Designing a minibinder against a MIP18 family-like protein

The starting design is a helical minibinder of 74 residues, and its target is a MIP18 family-like domain-containing protein from Bacteroidota, possibly just one domain of it.

Target: MIISLTEPYSNEKLKAQQALYNVIDPELFVNVVDLGLIYEIAFGDDDSISVTMTLSTPHCPMGEAITNGVKNALEMTFPGKKADINLTFDPPWSFEMLTEEGRAQLGV

Starting binder: DERRYRAMLRISRIVANAWKKYVKEQPFSPEIKRELIKIVEDFLKKIEKIKDEKKLKKEHIEFVLRMQDISDNN

Modelled complex:
């Protein structure tokens, strides 16, 4: 996910991304940012946060734990805001979405 | 260290059993269910013999990626 410094809520989006480095996928042992699972973070004028994200497979049995972890991390980072997770598999996740660090941790 | 190894082993057991439950509940063919369950059961046996944290982590990641690949293609 790329955040322009001139877009609306850019500081909040950067802070949110930083918080999500602490959310670890329990199956792959890599944070959700380095896995490339976060497609978009949007802040609304109504104290809302909308996260568009995926999972490494639609068959992930730990999917709810991951999405709840993202929601909780953001709500702890932004007291008074409500985070809603928009789970999507379009585009489907692939190894190309890994950061260099994520690829190194998975050994791929 | 011993604490990281024990934590890793616990996580591997939890994840493997979550996959076993998930596979049984999905509308996979009987052949695919049998294949996936066998992979889970073989993994559960193998991790009890692995005493090195790095080797355990590598085996765990390979297990998960294999389960995902078969599931995604069936």
């Amino acid at each position: 996910m790329i955040i322009s410094l001139t877009e609306p809520y850019s500081n909040e989006k950067l802070k949110a991304q930083q918080a999500l480095y602490n959310v670890i996928d329990p199956e792959l042992f890599v944070n959700v940012v380095d896995l490339g699972l976060i497609y978009e973070i949007a802040f609304g004028d109504d104290d809302s946060i909308s996260v568009t994200m995926t999972l490494s497979t639609p068959h992930c049995p730990m999917g709810e734990a991951i999405t709840n972890g993202v929601k909780n991390a953001l709500e702890m980072t932004f007291p008074g805001k409500k985070a809603d997770i928009n789970l999507t598999f379009d585009p489907p996740w692939s190894f190309e979405m890994l950061t260099e660090e994520g690829r190194a941790q998975l050994g791929v | 260290d011993e604490r990281r190894y024990r934590a890793m082993l616990r996580i591997s057991r939890i994840v493997a059993n979550a996959w076993k439950k998930y596979v049984k509940e999905q509308p996979f063919s009987p052949e695919i269910k049998r294949e996936l369950i066998k992979i889970v059961e073989d993994f559960l046996k193998k991790i009890e013999k692995i005493k090195d944290e790095k080797k355990l982590k590598k085996e765990h990641i390979e297990f998960v990626l294999r389960m995902q690949d078969i599931s995604d293609n069936n």

The structures and binding effects here all come from computation, so experiments might tell a different story.

The binder lays its first and third helices against a site made mostly of loops. On helix 1, M8 and I11 meet the target's F29, V15 meets its E27, and A18, W19 and Y22 gather around its H59 and P61. On helix 3, H60 and V64 face the target's E27 loop, I61 and L65 reach its helical residues L106 and F95 respectively, and Q68, S71 and D72 hydrogen bond along its S56 to H59 stretch. Each design below is made from the best one so far, called the template, and compared with it.

1. Does W19V/I61V compromise binding? Yes, predicted binding is weaker. On helix 1, W19 hydrogen bonds to the target's E27 and lies against H59 and P61, whereas the small valine reaches only H59. On helix 3, position 61 leaves the target's L106 for P92 and S94, and the binder sits in a different pose. Losing the large indole ring may matter, but the two mutations share the blame, and the starting design remains the template.

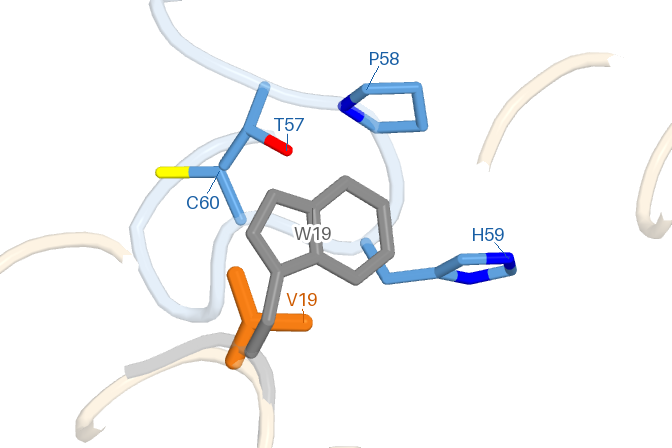
W19V near the target's T57, P58, H59 and C60, with the old binder laid onto the new pose; in close-ups the old side chain is gray, the new one orange and target residues blue. Here and below, any dashes link polar atoms that lie close in one sampled model; the text goes by what most predictions agree on, which may be fewer bonds.

2. Which word fits the binding of V64A/S71A, stronger or weaker? Stronger, by prediction. Both mutations are on helix 3. Alanine at 64 keeps valine's contact with the target's E27 but gives up L28. Alanine at 71 still touches the target's H59 and keeps the hydrogen bond to it, which comes from the backbone and needs no serine hydroxyl. Meanwhile the binder's V15 gains the target's P26 and M62, and its H60 bonds to the backbone of P26. Alanine favors helices and may allow a closer fit, though neither mutation can be credited alone. This design becomes the template.

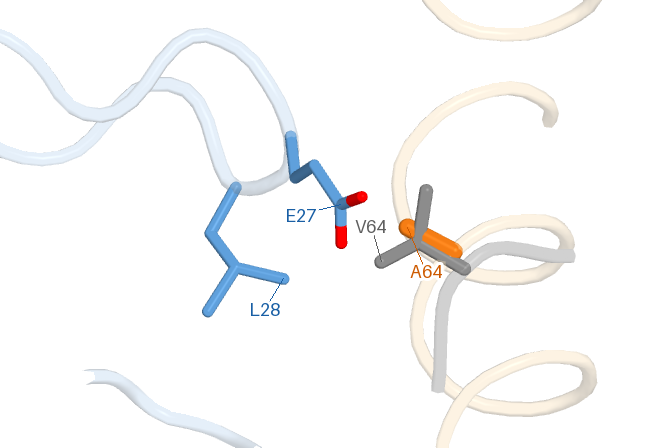
V64A beside the target's E27 and L28.

3. Could you say whether H60L tends to improve or spoil binding? It is predicted to spoil it badly. This helix 3 histidine bonds to the backbone of the target's P26 and E27 and touches E27 and F29; leucine keeps only F29. Nearby, the binder's I61 trades the target's L106 for F29, V15 loses P26, and W19 no longer rests against E27. The disturbance spreads over both helices, which suggests that leucine fits awkwardly here. The template stays.

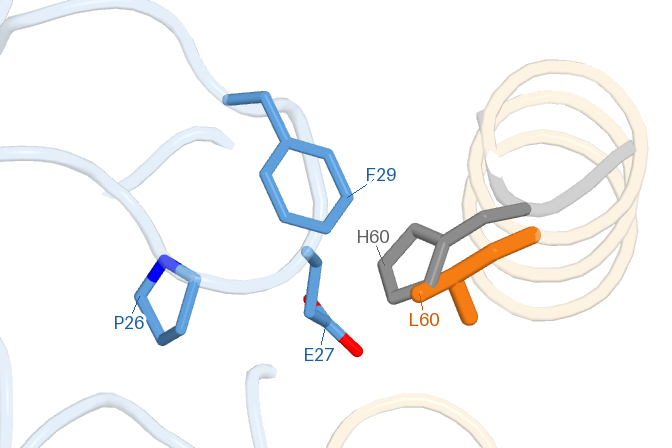
H60L with the target's P26, E27 and F29.

4. Suppose you need a binder at least as good as the template. Does H60I clear that bar? Yes, and the prediction puts it ahead. Like leucine, isoleucine gives up the hydrogen bonds and touches only the target's F29, so those bonds are evidently dispensable. This time the only loss elsewhere is between the binder's K57 and F29. Isoleucine branches closer to the backbone, a shape that may let it meet the aromatic ring without unsettling its neighbors. H60I joins V64A/S71A in the template.

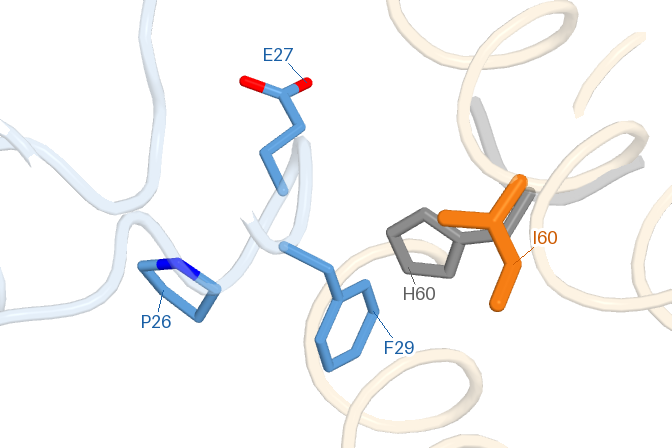
H60I with the target's P26, E27 and F29.

5. Is binding lower or higher after L65V? Much lower, in the model. From helix 3, L65 reaches both L28 and F95 of the target, while valine only grazes F95. Both side chains are hydrophobic, so the likely problem is that valine is too short for this patch. Leucine is kept.

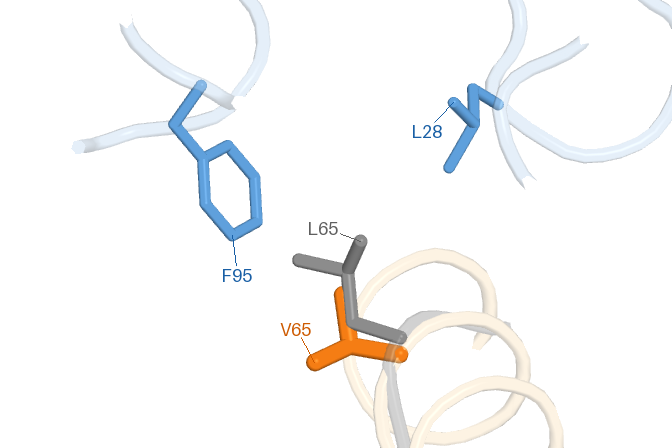
L65V facing the target's L28 and F95.

6. Tell me if W19L/D72Q compromises binding. It does, severely, according to the prediction. In the template, W19 bonds to the target's E27 and spans H59 and P61, and D72, on helix 3, bonds to its T57. Leucine cannot donate a side-chain hydrogen bond, and glutamine removes aspartate's charge. The model cannot place this design reliably, so its new contacts and each mutation's share are unknown. Neither is kept.

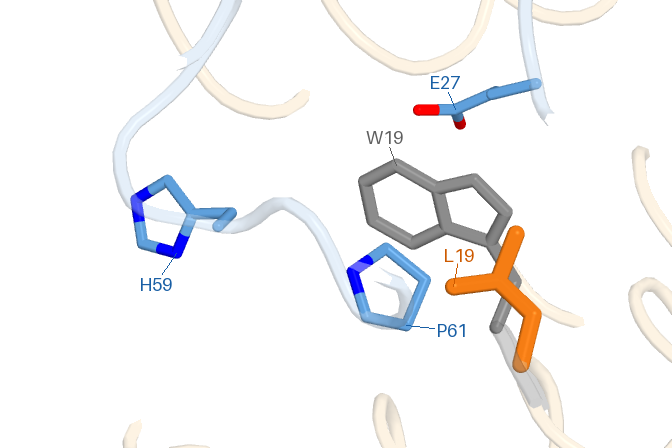
W19L laid onto the earlier design's pose, near the target's E27, H59 and P61.

7. Stronger or weaker: which describes the binding of W19A/A71L? Far weaker, as computed, with no dependable pose. Alanine removes the ring that joins the binder to the target's E27, H59 and P61, while leucine adds bulk where the binder's backbone approaches H59. Either could be harmful. Every design lacking W19 has lost ground, but each carries a second mutation, so the evidence for tryptophan is indirect. The template is unchanged.

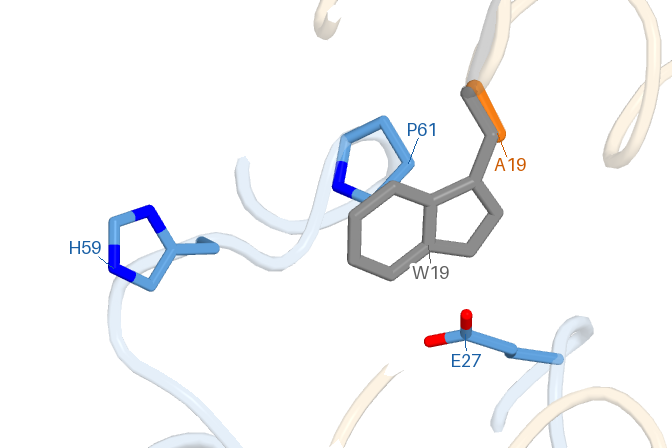
W19A laid onto the earlier design's pose, near the target's E27, H59 and P61.

8. Would you expect Y22W to improve or spoil binding? The prediction is that it spoils it. On helix 1, Y22 both leans on the target's H59 and hydrogen bonds to it. Tryptophan keeps the contact but not the bond, and the binder's Q68 loses its close contact with the target's S56. An aromatic ring seems to do only part of the job, so tyrosine stays.

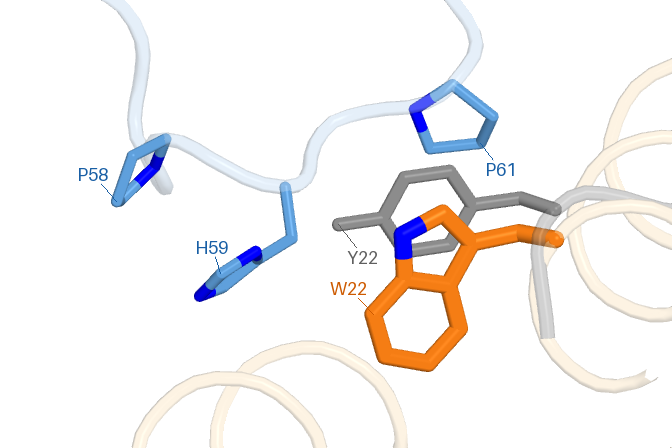
Y22W beside the target's P58, H59 and P61.

9. Does A18I at least match the template? No, its predicted binding falls far short. The small A18 of helix 1 sits against the target's P61, but isoleucine meets M62 instead. The binder's I11, V15 and Q68 also lose close contact with the target's P26, E27 and S56, respectively. There is probably little spare room here, so added bulk shifts the helix. Alanine stays.

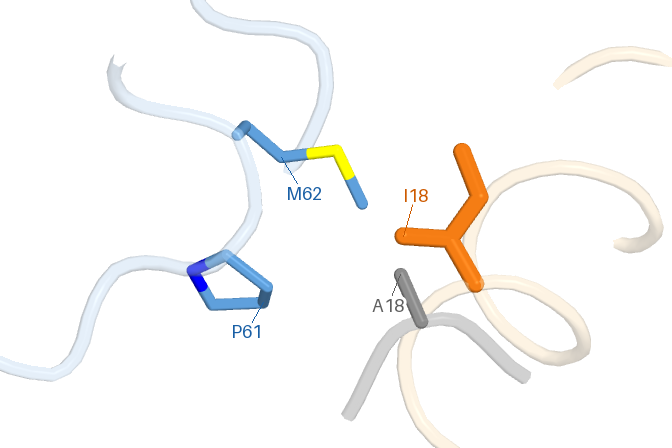
A18I against the target's P61 and M62.

10. After Y22R, is binding lower or higher? It is computed to be much lower. Arginine touches the target's P61 but gives up both the contact and the hydrogen bond with H59, and the binder's Q68 again eases away from the target's S56. Although arginine is a good hydrogen bond donor, its flexible chain apparently cannot stand in for tyrosine's ring and hydroxyl. The mutation is dropped.

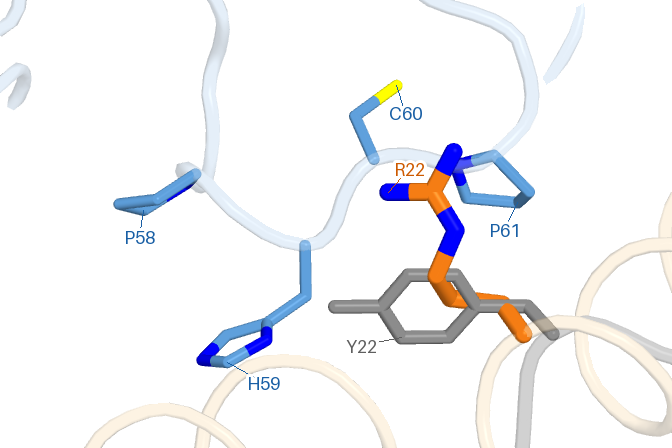
Y22R among the target's P58, H59, C60 and P61.

11. Is binding compromised by Y22F/L65K? Yes, heavily, in the prediction, which settles on no trustworthy pose. Phenylalanine lacks the hydroxyl with which Y22 can bond to the target's H59, and lysine brings a charge to the position facing its hydrophobic L28 and F95. Both are plausible causes, and this design cannot separate them. Neither enters the template.

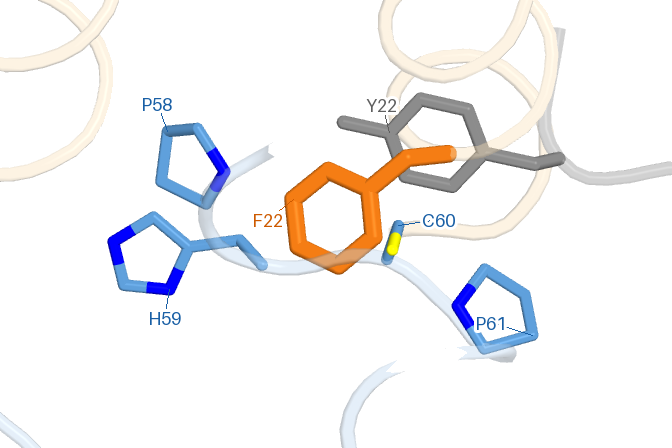
Y22F near the target's P58, H59, C60 and P61.

12. Pick a word for the binding of Q68S/A71N: stronger or weaker? Weaker, by a wide predicted margin. In the template, Q68 of helix 3 bonds to the target's E27 and S56 and touches T57, linking the two loops. Serine is probably too short to do this, and asparagine may crowd the target's H59 where A71 fits. These remain guesses, since the model finds no convincing placement. The template stands.

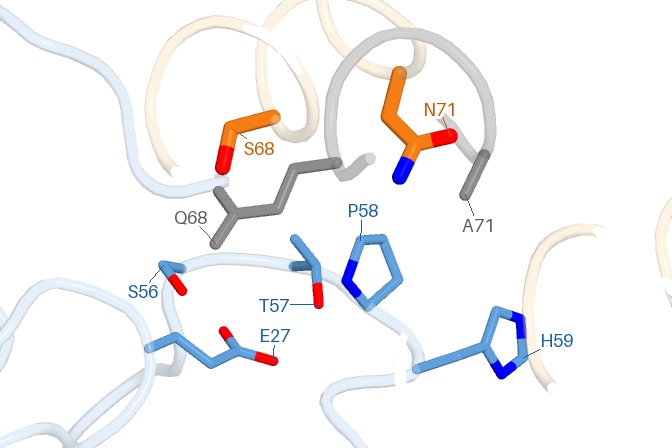
Q68S/A71N near the target's E27, S56, T57, P58 and H59.

13. Does Q68K/D72L tend to improve binding or spoil it? It spoils predicted binding by a large amount. Lysine forms a salt bridge with the target's E27 and keeps the bond to S56 and the contact with T57. Leucine, however, loses D72's bond to T57 and only brushes P58 and H59. On helix 1, Y22 gains the target's P61, but I11, A18 and W19 lose close contact with P26, P61 and E27, respectively. A new salt bridge does not guarantee a better design, though lysine's own effect is unknown. Both mutations are set aside.

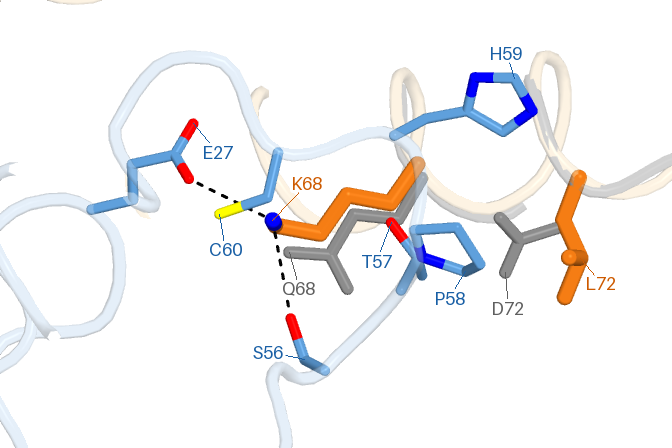
Q68K/D72L with the target's E27, S56, T57, P58, H59 and C60.

14. If the template sets the bar, does A71G clear it? No, it is predicted to fall well below. A71 rests on the target's H59 and bonds to it through the backbone; glycine loses the bond and hardly reaches H59. The binder's Q68 also loses close contact with the target's S56. Glycine's flexibility may loosen this end of helix 3, so even a methyl group seems to count. Alanine is retained.

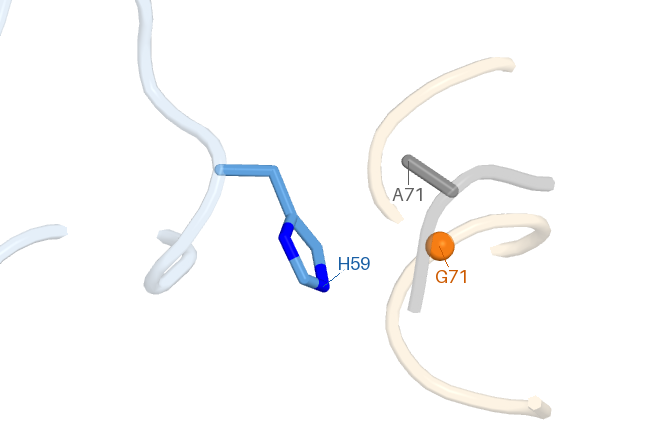
A71G next to the target's H59.

15. Does Y22S leave binding lower or higher? Far lower, the model predicts. Serine has a hydroxyl but little reach, and only skims the target's H59 and P61. The binder's Q26 picks up a bond to H59, which does not make up the loss, and its Q68 once more eases away from the target's S56. Tyrosine's ring probably serves both to cover the histidine and to position the hydroxyl. Y22 remains.

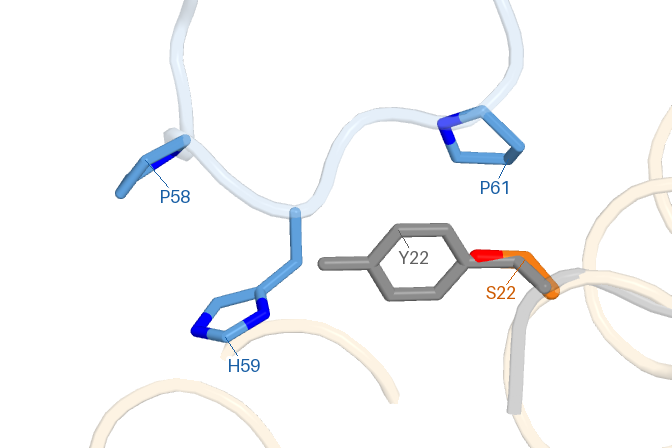
Y22S beside the target's P58, H59 and P61.

16. Tell me whether A18P compromises binding. Yes, predicted binding drops sharply. Proline keeps alanine's contact with the target's P61 and adds M62, and the binder's K57 and I61 gain the target's F29 and L28. Yet on helix 1, I11 loses the target's P26 and V15 loses M62. Proline is bulkier than alanine and lacks the backbone NH that a helix relies on, so it probably distorts helix 1. It is not kept.

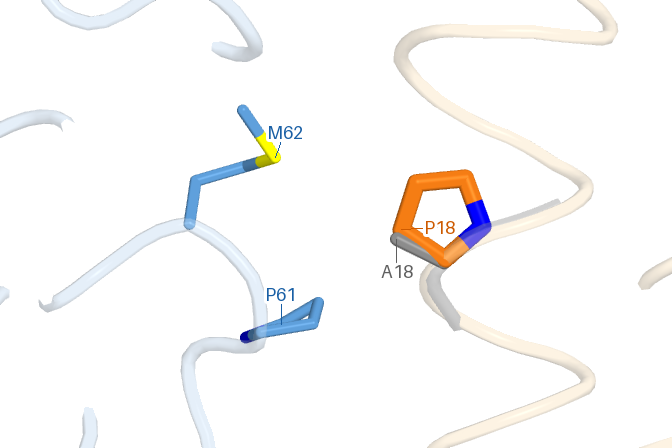
A18P against the target's P61 and M62.

The best design overall is the fourth, H60I/V64A/S71A. It is predicted to bind far better than the starting design, with a confidently modelled interface.

Final binder: DERRYRAMLRISRIVANAWKKYVKEQPFSPEIKRELIKIVEDFLKKIEKIKDEKKLKKEIIEFALRMQDIADNN

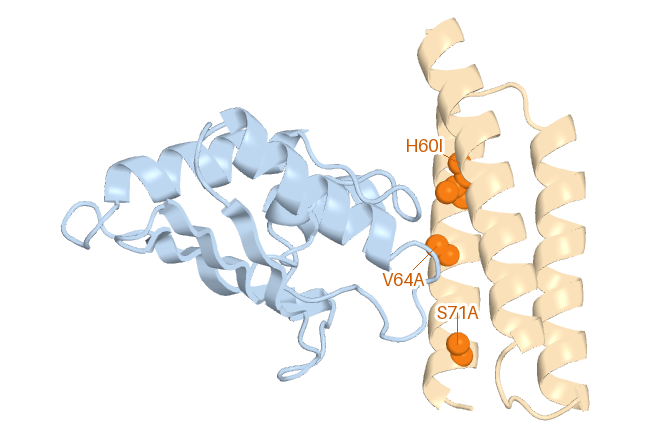
The whole final complex, with the target pale blue, the binder pale orange and the side chains that differ from the start as orange spheres.

For this target, the predictions favor hydrophobic cover for its P26 and F29, supplied by the binder's M8, I11, V15 and I60, with isoleucine far preferable to leucine at 60. The target's L28 and F95 call for the reach of leucine at binder position 65, with I61 meeting L106 alongside. Around the target's H59 and P61, the predictions favor tyrosine at binder position 22 and, on less direct evidence, tryptophan at 19, which also bonds to the target's E27. The binder's Q68 and D72 provide polar links to the target's E27, S56 and T57, though neither is tested alone.

Where the helices come close to the target, at binder positions 18, 64 and 71, the favored design has alanine. The changes to avoid, by these predictions, are bulk or proline at 18, glycine at 71, a shorter side chain at 65, and replacements at 22 that lose the hydrogen bond to the target's H59.